# Side-chain swaps in a minibinder against a PqqD family protein

The target is a PqqD family protein from Streptomyces cacaoi.

Target sequence: MPVPSTHLYWARCPGGIAVLDPKADRWYQFDGRGAVIWEALAAQGTTDGLAEEFARQDGSDTAAGQQDAITAFITALSDTGLICEAPRRRGGTRRAR

Starting binder: SPSDYRIRSGRLSSSQKRALPHYLIKLQRLIDAAEERARRAGRLPEADLLGEYFSPEDRARIAAGQASVMEVLVEAEAAA

This is the structural model for those sequences.
């Protein structure tokens, strides 16, 4: 599961998450659910459960559309270089049952 | 909503690249401290932070959604 790239500076702020990428000479800001996704990756290394939570907030019984949106946002972060694959140092985090 | 997944972005000048990382690190520390105080006191930590770092005009723009925090910070550094 990808994590924020370690060269970035980022912080919570009013409205969401602010990011500086001094390697790319750019700044970014994520609002709303994008900020929630970012914090989940940073703190937990996973977005498990977010599609269901977002669907519940929308009053939907299905999470499939929300999972697609989450996947698209993660892909956009990866294409931009804001996240990278973490080494699976704690491979036991998703231990076999 | 589509706005929930919006990524705002812009470029950094050399001076912004040098200055803004310091401001973000300090902002994160202030947010963490304000959240701890608010947890104990039931206050709005964002109001305390905004008053310390932003002019009343910029706070009003941010609260009204007319500017983002990053846009205000970039504008202030460009003016310096």
């Amino acid at each position: 599961m990808p994590v924020p790239s370690t060269h970035l500076y980022w912080a919570r702020c009013p409205g969401g998450i602010a990011v500086l990428d001094p390697k790319a000479d750019r700044w970014y800001q994520f609002d709303g659910r994008g900020a929630v996704i970012w914090e989940a990756l940073a703190a937990q290394g996973t977005t498990d459960g977010l599609a269901e939570e977002f669907a519940r907030q929308d009053g939907s019984d299905t999470a499939a559309g929300q999972q697609d949106a989450i996947t698209a946002f993660i892909t956009a972060l990866s294409d931009t270089g804001l996240i990278c694959e973490a080494p699976r140092r704690r491979g036991g985090t998703r231990r076999a049952r | 909503s589509p706005s929930d997944y919006r990524i705002r972005s812009g470029r950094l000048s050399s001076s912004q690249k040098r200055a803004l990382p310091h401001y973000l690190i300090k902002l994160q520390r202030l947010i963490d401290a304000a959240e701890e105080r608010a947890r104990r006191a039931g206050r709005l930590p964002e109001a305390d932070l905004l008053g310390e770092y932003f002019s009343p005009e910029d706070r009003a723009r941010i609260a009204a959604g007319q500017a983002s925090v990053m846009e205000v910070l970039v504008e202030a550094e460009a003016a310096a």

All structures and binding effects here, however plausible, are computed rather than measured.

## Step 1: Ile7 to His, Lys17 to Pro, Gln28 to Arg, Ile31 to Glu

Binder Ile7 rests against target Tyr28, Phe30 and Phe73. In the binder's first helix, Lys17, Gln28 and Ile31 meet target Asp25, Ala11 and Arg12, respectively. If these swaps were made, binding would probably be severely compromised. No reliable pose emerges. A polar histidine among aromatic rings or a helix-breaking proline could be responsible.

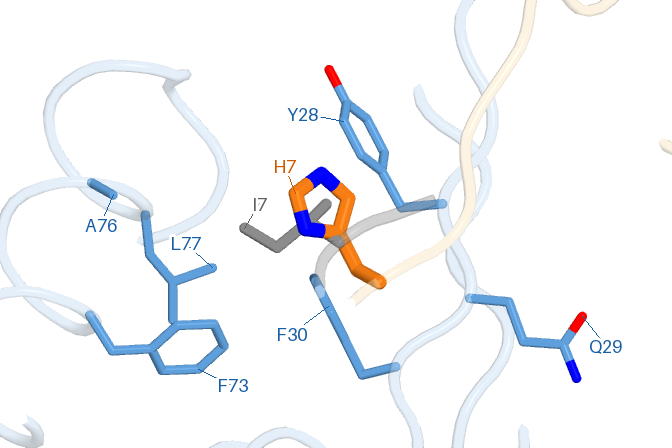
Ile7 to His near target Tyr28, Phe30 and Phe73, with the old side chain gray, the new orange and target residues blue. In every panel, a dashed line is a polar contact in that particular model; the text goes by what most predictions agree on, which may be fewer bonds.

## Step 2: Gly10 to Met, Lys17 to Met, Met70 to Trp

Binder Gly10 pairs backbones with target Trp27, Lys17 forms a salt bridge with target Asp25, and Met70 touches target Ala18, Trp27 and Gln29. This variant's engagement with the target likely fades sharply. Its placement is uncertain, though added bulk may crowd target Trp27.

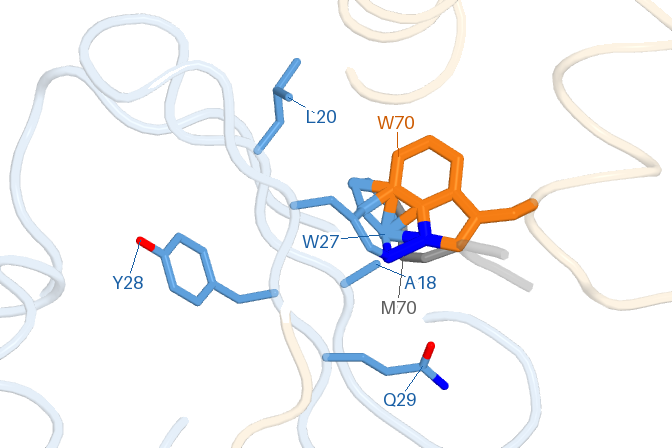
Met70 to Trp near target Ala18, Trp27 and Gln29.

## Step 3: Ser9 to Thr, Arg11 to Lys, Asp32 to Ile, Val69 to Leu

Binder Ser9 hydrogen-bonds to target Arg26, which Arg11 grazes. Binder Asp32 pairs with target Arg12, and Val69 touches target Cys13 and Pro14. Compared with the parent sequence, the best design so far, this binder shows essentially unchanged predicted affinity and is set aside. Thr9 keeps the hydrogen bond, while Ile32 loses a salt bridge that may be dispensable.

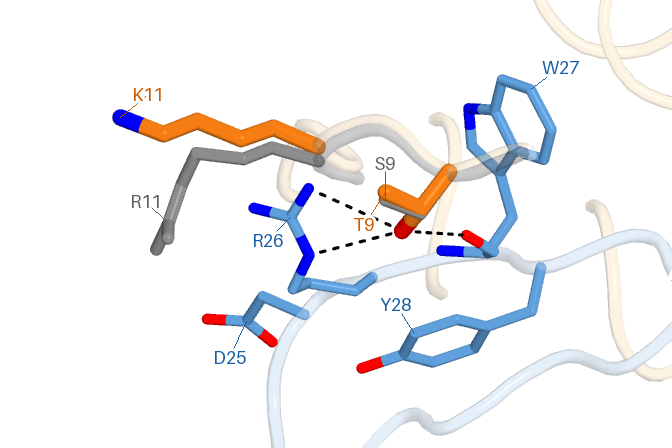
Ser9 to Thr and Arg11 to Lys near target Arg26 and Tyr28.

## Step 4: Lys17 to Met, Pro21 to Lys, Ile31 to Val

Along the binder's first helix, Lys17 pairs with target Asp25, Pro21 meets target Tyr9 and Leu20, and Ile31 touches target Arg12. With these swaps, binding would probably improve, and they are carried forward. Met17 trades the salt bridge for packing against target Leu20, Pro22 and Asp25, while Lys21 and Val31 keep their partners. Removing proline may steady the helix, but no swap is tested alone.

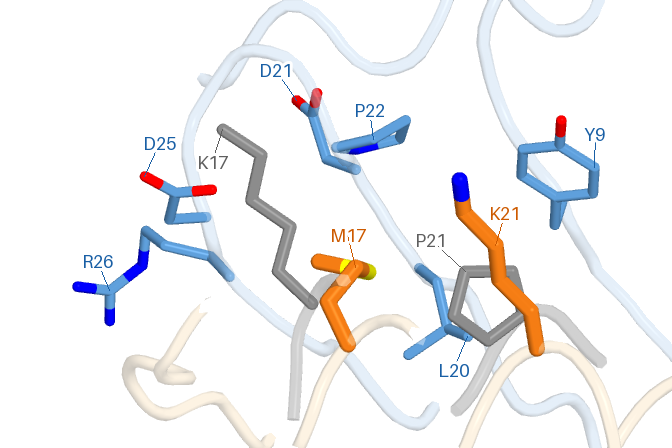
Lys17 to Met and Pro21 to Lys near target Tyr9, Leu20 and Asp25.

## Step 5: Leu49 to Pro

Leu49, in a binder loop, leans on target Pro14. The proline variant's engagement likely remains steady, and the parent sequence stands. Pro49 makes no lasting contact, suggesting that the leucine contributes little.

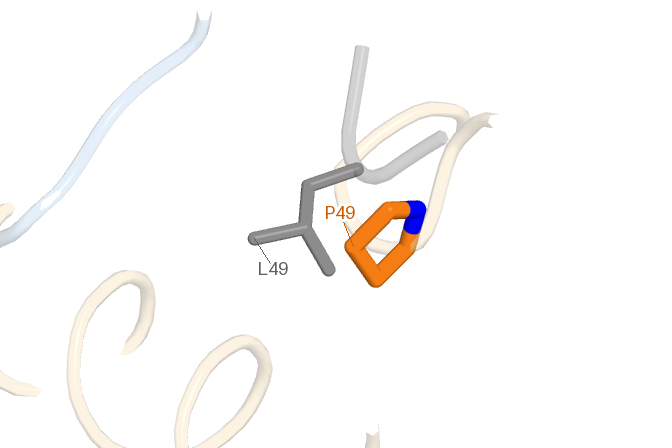
Leu49 to Pro, with the old binder overlaid on the new pose.

## Step 6: Val31 to Thr

Binder Val31 lies against target Arg12. Relative to the parent sequence, the threonine variant shows little change in predicted affinity, so valine stays. Thr31 preserves the contact, probably because the two side chains are similarly shaped.

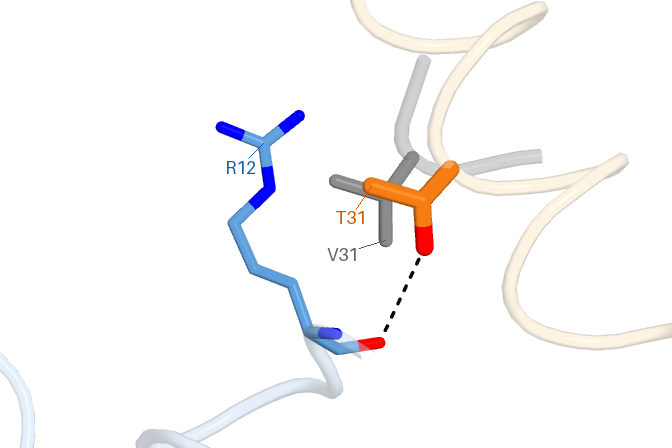
Val31 to Thr beside target Arg12.

## Step 7: Gly10 to Lys

Gly10, in the binder's strand, shares a backbone hydrogen bond with target Trp27. If lysine replaced it, binding would probably be compromised, so glycine stays. The bond survives, but binder Arg8 leaves target Trp27 and binder Asp4 loses its salt bridge to target Arg33. A long side chain here may shift the strand.

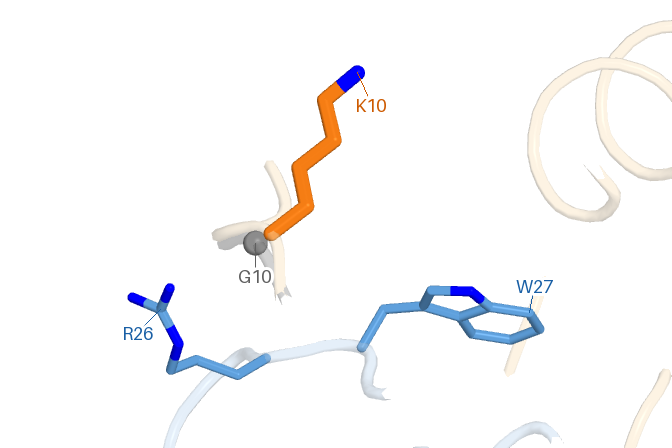
Gly10 to Lys beside target Arg26 and Trp27.

## Step 8: Asp4 to Ala

Binder Asp4 forms a salt bridge with target Arg33 and backbone hydrogen bonds with Arg33 and Gly34. The alanine variant's engagement likely holds steady, and the swap is not kept. Ala4 has no persistent contact, so these loop interactions appear to add little.

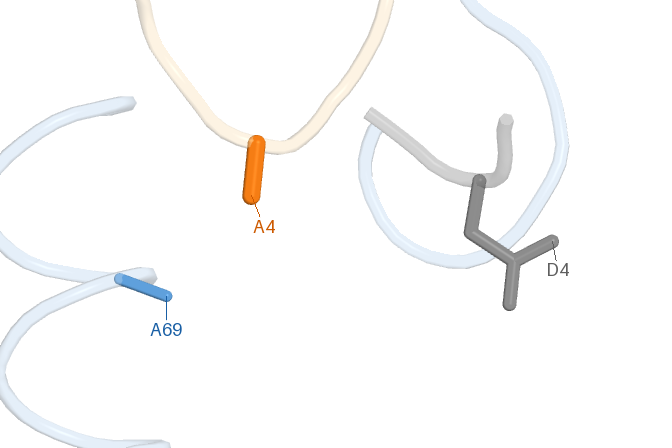
Asp4 to Ala near target Ala69, with the old binder overlaid on the new pose.

## Step 9: Met70 to Glu

Met70, in the binder's second helix, nestles against target Ala18, Trp27 and Gln29. Compared with the parent sequence, the glutamate variant loses predicted affinity and is dropped. Glu70 finds no stable partner, and binder Ser68 loses its hydrogen bond to target Gln29. This largely nonpolar patch probably cannot repay the cost of stripping water from a carboxylate.

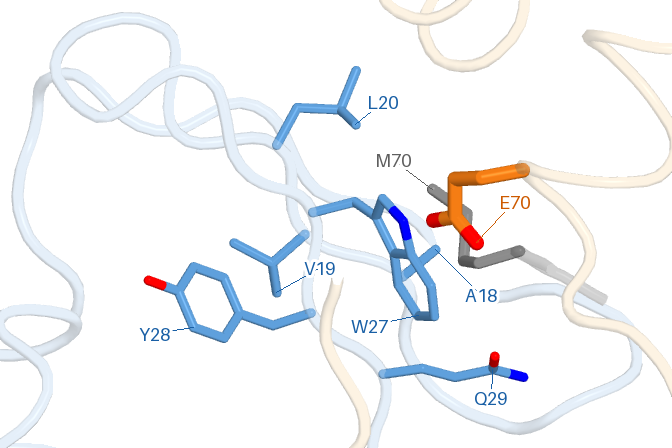
Met70 to Glu near target Ala18, Trp27 and Gln29.

## Step 10: Ile7 to Tyr, Leu24 to Thr, Leu50 to Phe

Binder Ile7 occupies the target's aromatic cluster, Leu24 spans target Tyr9, Trp10, Ala11 and Leu20, and Leu50 touches target Pro14. If these swaps were made, binding would probably weaken, so none is kept. Phe50 adds target Cys13, but Tyr7 loses target Phe73 and Thr24 retains only target Leu20. Poorer hydrophobic packing is a plausible cause.

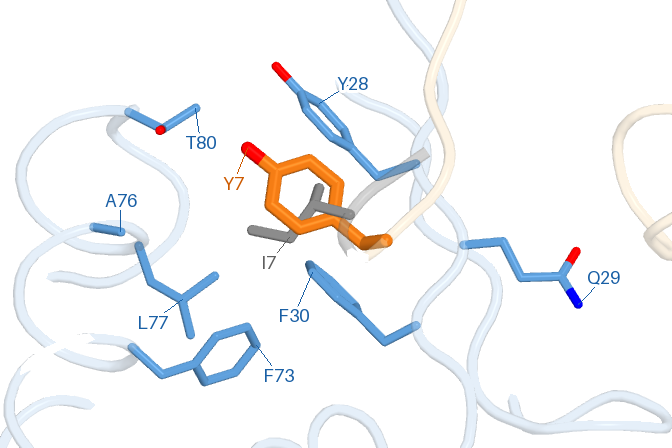
Ile7 to Tyr near target Tyr28, Phe30 and Phe73.

## Step 11: Arg6 to Glu, Arg11 to Lys, Gln28 to Arg, Leu49 to Pro

Binder Arg6 skims target Gln29, and Arg11 sits by the like-charged target Arg26. Binder Gln28 touches target Ala11 and Ala96, and Leu49 meets target Pro14. This variant's engagement likely intensifies, and it becomes the parent sequence. Arg28 lies against target Trp10 and Ala11, while binder Phe54 and Arg59 take over contact with Pro14. Lys11 may also ease repulsion, although the contributions cannot be separated.

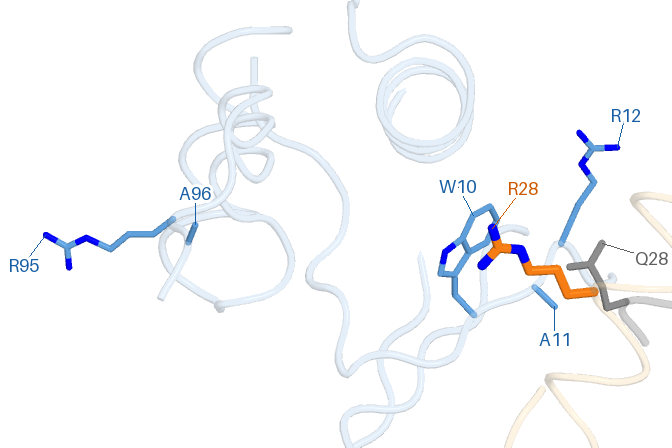
Gln28 to Arg near target Trp10, Ala11 and Arg12.

## Step 12: Leu12 to Glu

Binder Leu12, in a loop, touches target Trp27 and pairs backbones with target Asp25. Against the parent sequence, the glutamate variant shows a gain in predicted affinity and is adopted. Glu12 keeps only the backbone bond, so the contacts do not explain the gain.

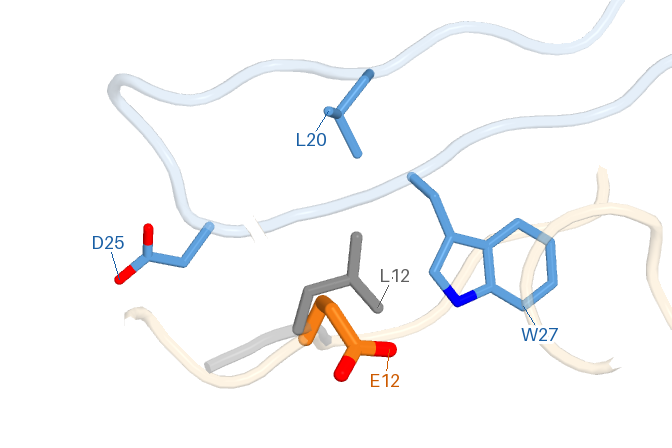
Leu12 to Glu near target Leu20, Asp25 and Trp27.

## Step 13: Glu12 to Leu, Met17 to Lys, Val31 to Ile

Binder Glu12 and Met17 both meet target Asp25, and Val31 touches target Arg12. If all three reverted to their starting residues, binding would probably suffer greatly, so the parent sequence stands. Yet Leu12 regains packing, Lys17 restores its salt bridge and Ile31 still reaches Arg12. Binder Ser14 loses a hydrogen bond to Asp25, which hardly accounts for so large a drop.

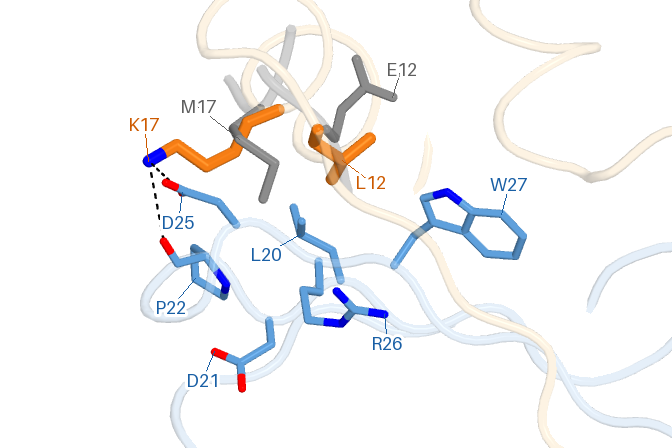
Met17 to Lys and Glu12 to Leu near target Pro22, Asp25 and Trp27.

## Step 14: Lys21 to Ile, Ile25 to Met, Arg28 to Ile, Ser68 to Val

Binder Lys21 and Ile25 contact target Tyr9, Arg28 meets target Trp10 and Ala11, and Ser68 touches target Trp27. This variant's engagement likely fades, and it is discarded. Ile21 adds target Leu20 and Pro22, but Ile28 loses Trp10 and Val68 disengages. Those losses may outweigh the added nonpolar contact.

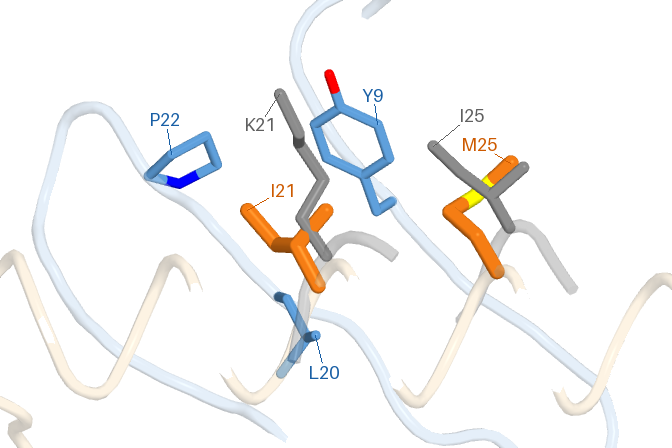
Lys21 to Ile and Ile25 to Met near target Tyr9, Leu20 and Pro22.

## Step 15: Lys21 to Tyr, Leu24 to Ile, Arg28 to Lys

Binder Lys21, Leu24 and Arg28 together cover target Tyr9 through Ala11, with Leu24 also reaching target Leu20. Compared with the parent sequence, this binder shows lower predicted affinity and is not kept. Ile24 exchanges Leu20 for target Trp10 and Ala18, Lys28 bonds to the Trp10 backbone, and binder Ile25 leaves Tyr9. The new shapes may seat the helix less well.

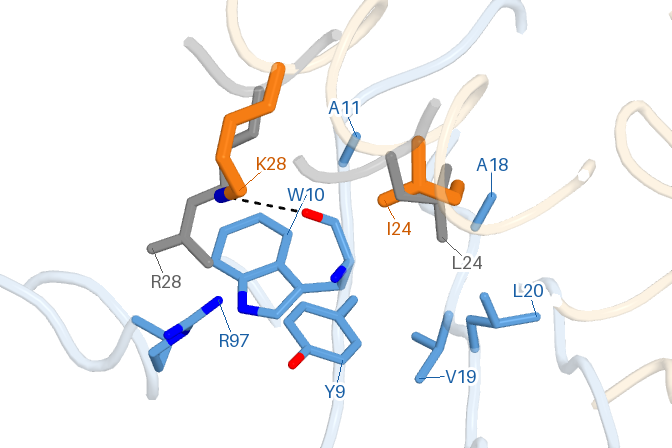
Leu24 to Ile and Arg28 to Lys near target Tyr9, Trp10 and Ala18.

## Step 16: Glu12 to Leu, Met17 to Lys, Arg61 to Ile

Binder Glu12 and Met17 meet target Asp25, while Arg61, in the second helix, has no lasting target contact. If these swaps were made, binding would probably improve, and they are carried forward. Leu12 lies along target Asp25, Arg26 and Trp27, while Lys17 pairs with Asp25 and bonds to the backbone of target Pro22. Step 13 shares both swaps, so the contrast points to Ile61 helping, Ile31 hurting, or both. Direct contacts at those positions do not say why.

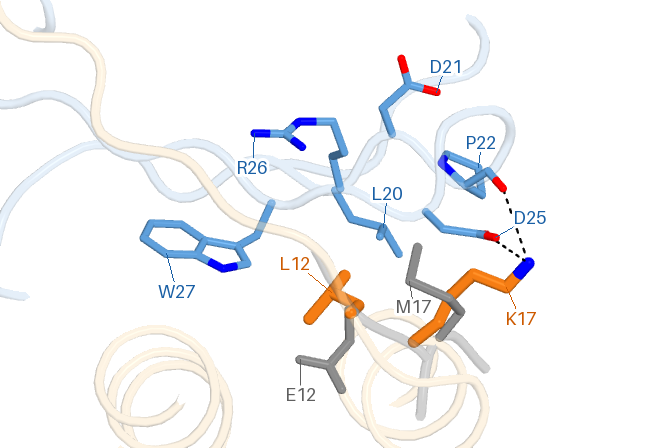
Met17 to Lys and Glu12 to Leu beside target Pro22, Asp25 and Arg26.

## Step 17: Glu6 to Arg, Ser9 to Gly, Lys11 to Leu, Leu12 to Met

Binder Glu6 and Lys11 only brush the target, Ser9 hydrogen-bonds to target Arg26, and Leu12 covers target Asp25 through Trp27. This variant's engagement likely stays level, leaving the parent sequence in place. Gly9 loses the bond and Met12 packs less widely, but Leu11 settles against Arg26, perhaps compensating.

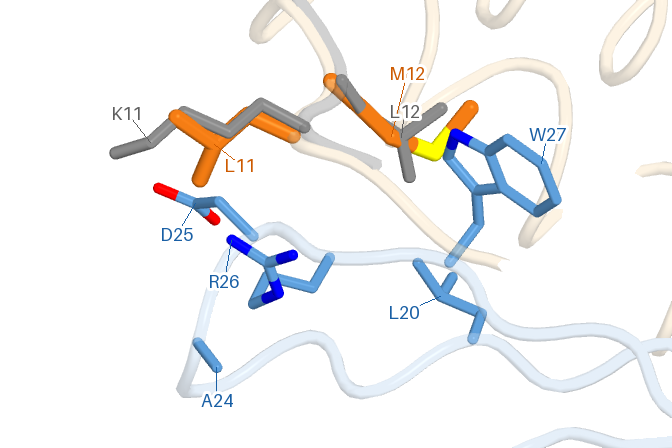
Leu12 to Met and Lys11 to Leu near target Asp25, Arg26 and Trp27.

## Step 18: Ile25 to Val, Ile61 to Glu, Leu73 to Ile

Binder Ile25 touches target Tyr9, Ile61 lacks a regular target partner, and Leu73 meets target Ala18 and Trp27. Relative to the parent sequence, predicted affinity is about the same, and the swaps are left out. Val25 keeps Tyr9, Ile73 keeps Trp27 and Glu61 remains unengaged, suggesting that modest aliphatic changes preserve enough packing.

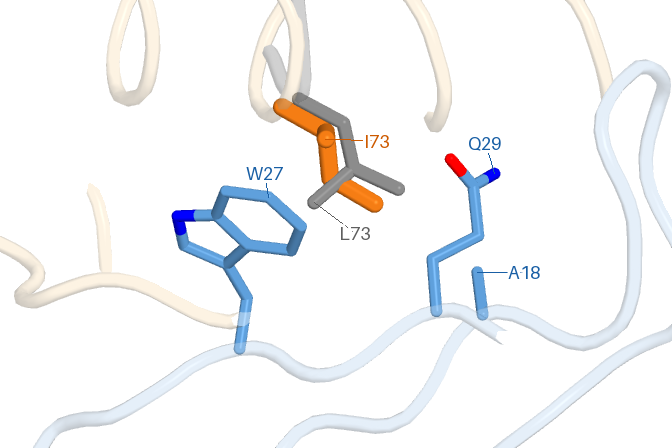
Leu73 to Ile near target Ala18, Trp27 and Gln29.

## What this target wants from a binder

The best design comes from step 16 and is predicted to bind far better than the start. Its net swaps are Arg6 to Glu, Arg11 to Lys, Pro21 to Lys, Gln28 to Arg, Ile31 to Val, Leu49 to Pro and Arg61 to Ile.

Final binder: SPSDYEIRSGKLSSSQKRALKHYLIKLRRLVDAAEERARRAGRLPEADPLGEYFSPEDRAIIAAGQASVMEVLVEAEAAA

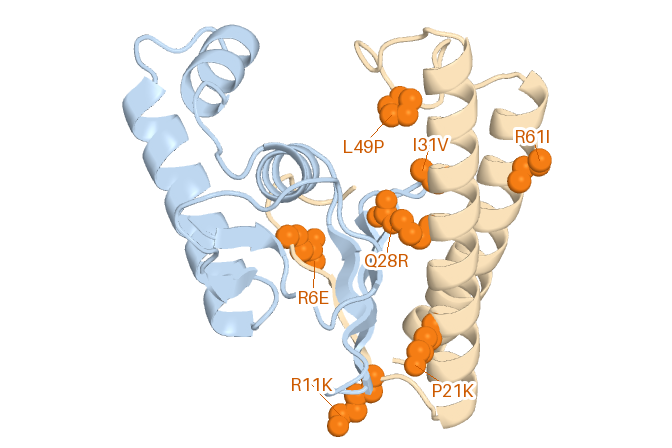
The final complex, with the target pale blue, the binder pale orange and side chains that differ from the start as orange spheres.

The predictions favor a binder strand that pairs backbones with target Asp25, Trp27 and Gln29, with glycine at binder position 10. Hydrophobic side chains surround it: binder Tyr5 and Ile7 against target Phe73, Leu24 and Ile25 against target Tyr9, and Leu73 against target Trp27. Binder Met70 ends up beside target Cys13 and Pro14.

At binder positions 21 and 28, the favored design has lysine and arginine, whose long chains reach target Tyr9 and Trp10. Binder Leu12 and Lys17 suit the surface around target Asp25, but their value depends on the accompanying swaps, and valine looks safer than isoleucine at position 31.

The predictions argue most directly against lysine at binder position 10 and glutamate at 70. From combined swaps, they also caution against polar aromatics at 7, proline at 17, beta-branched residues at 24 and tryptophan at 70.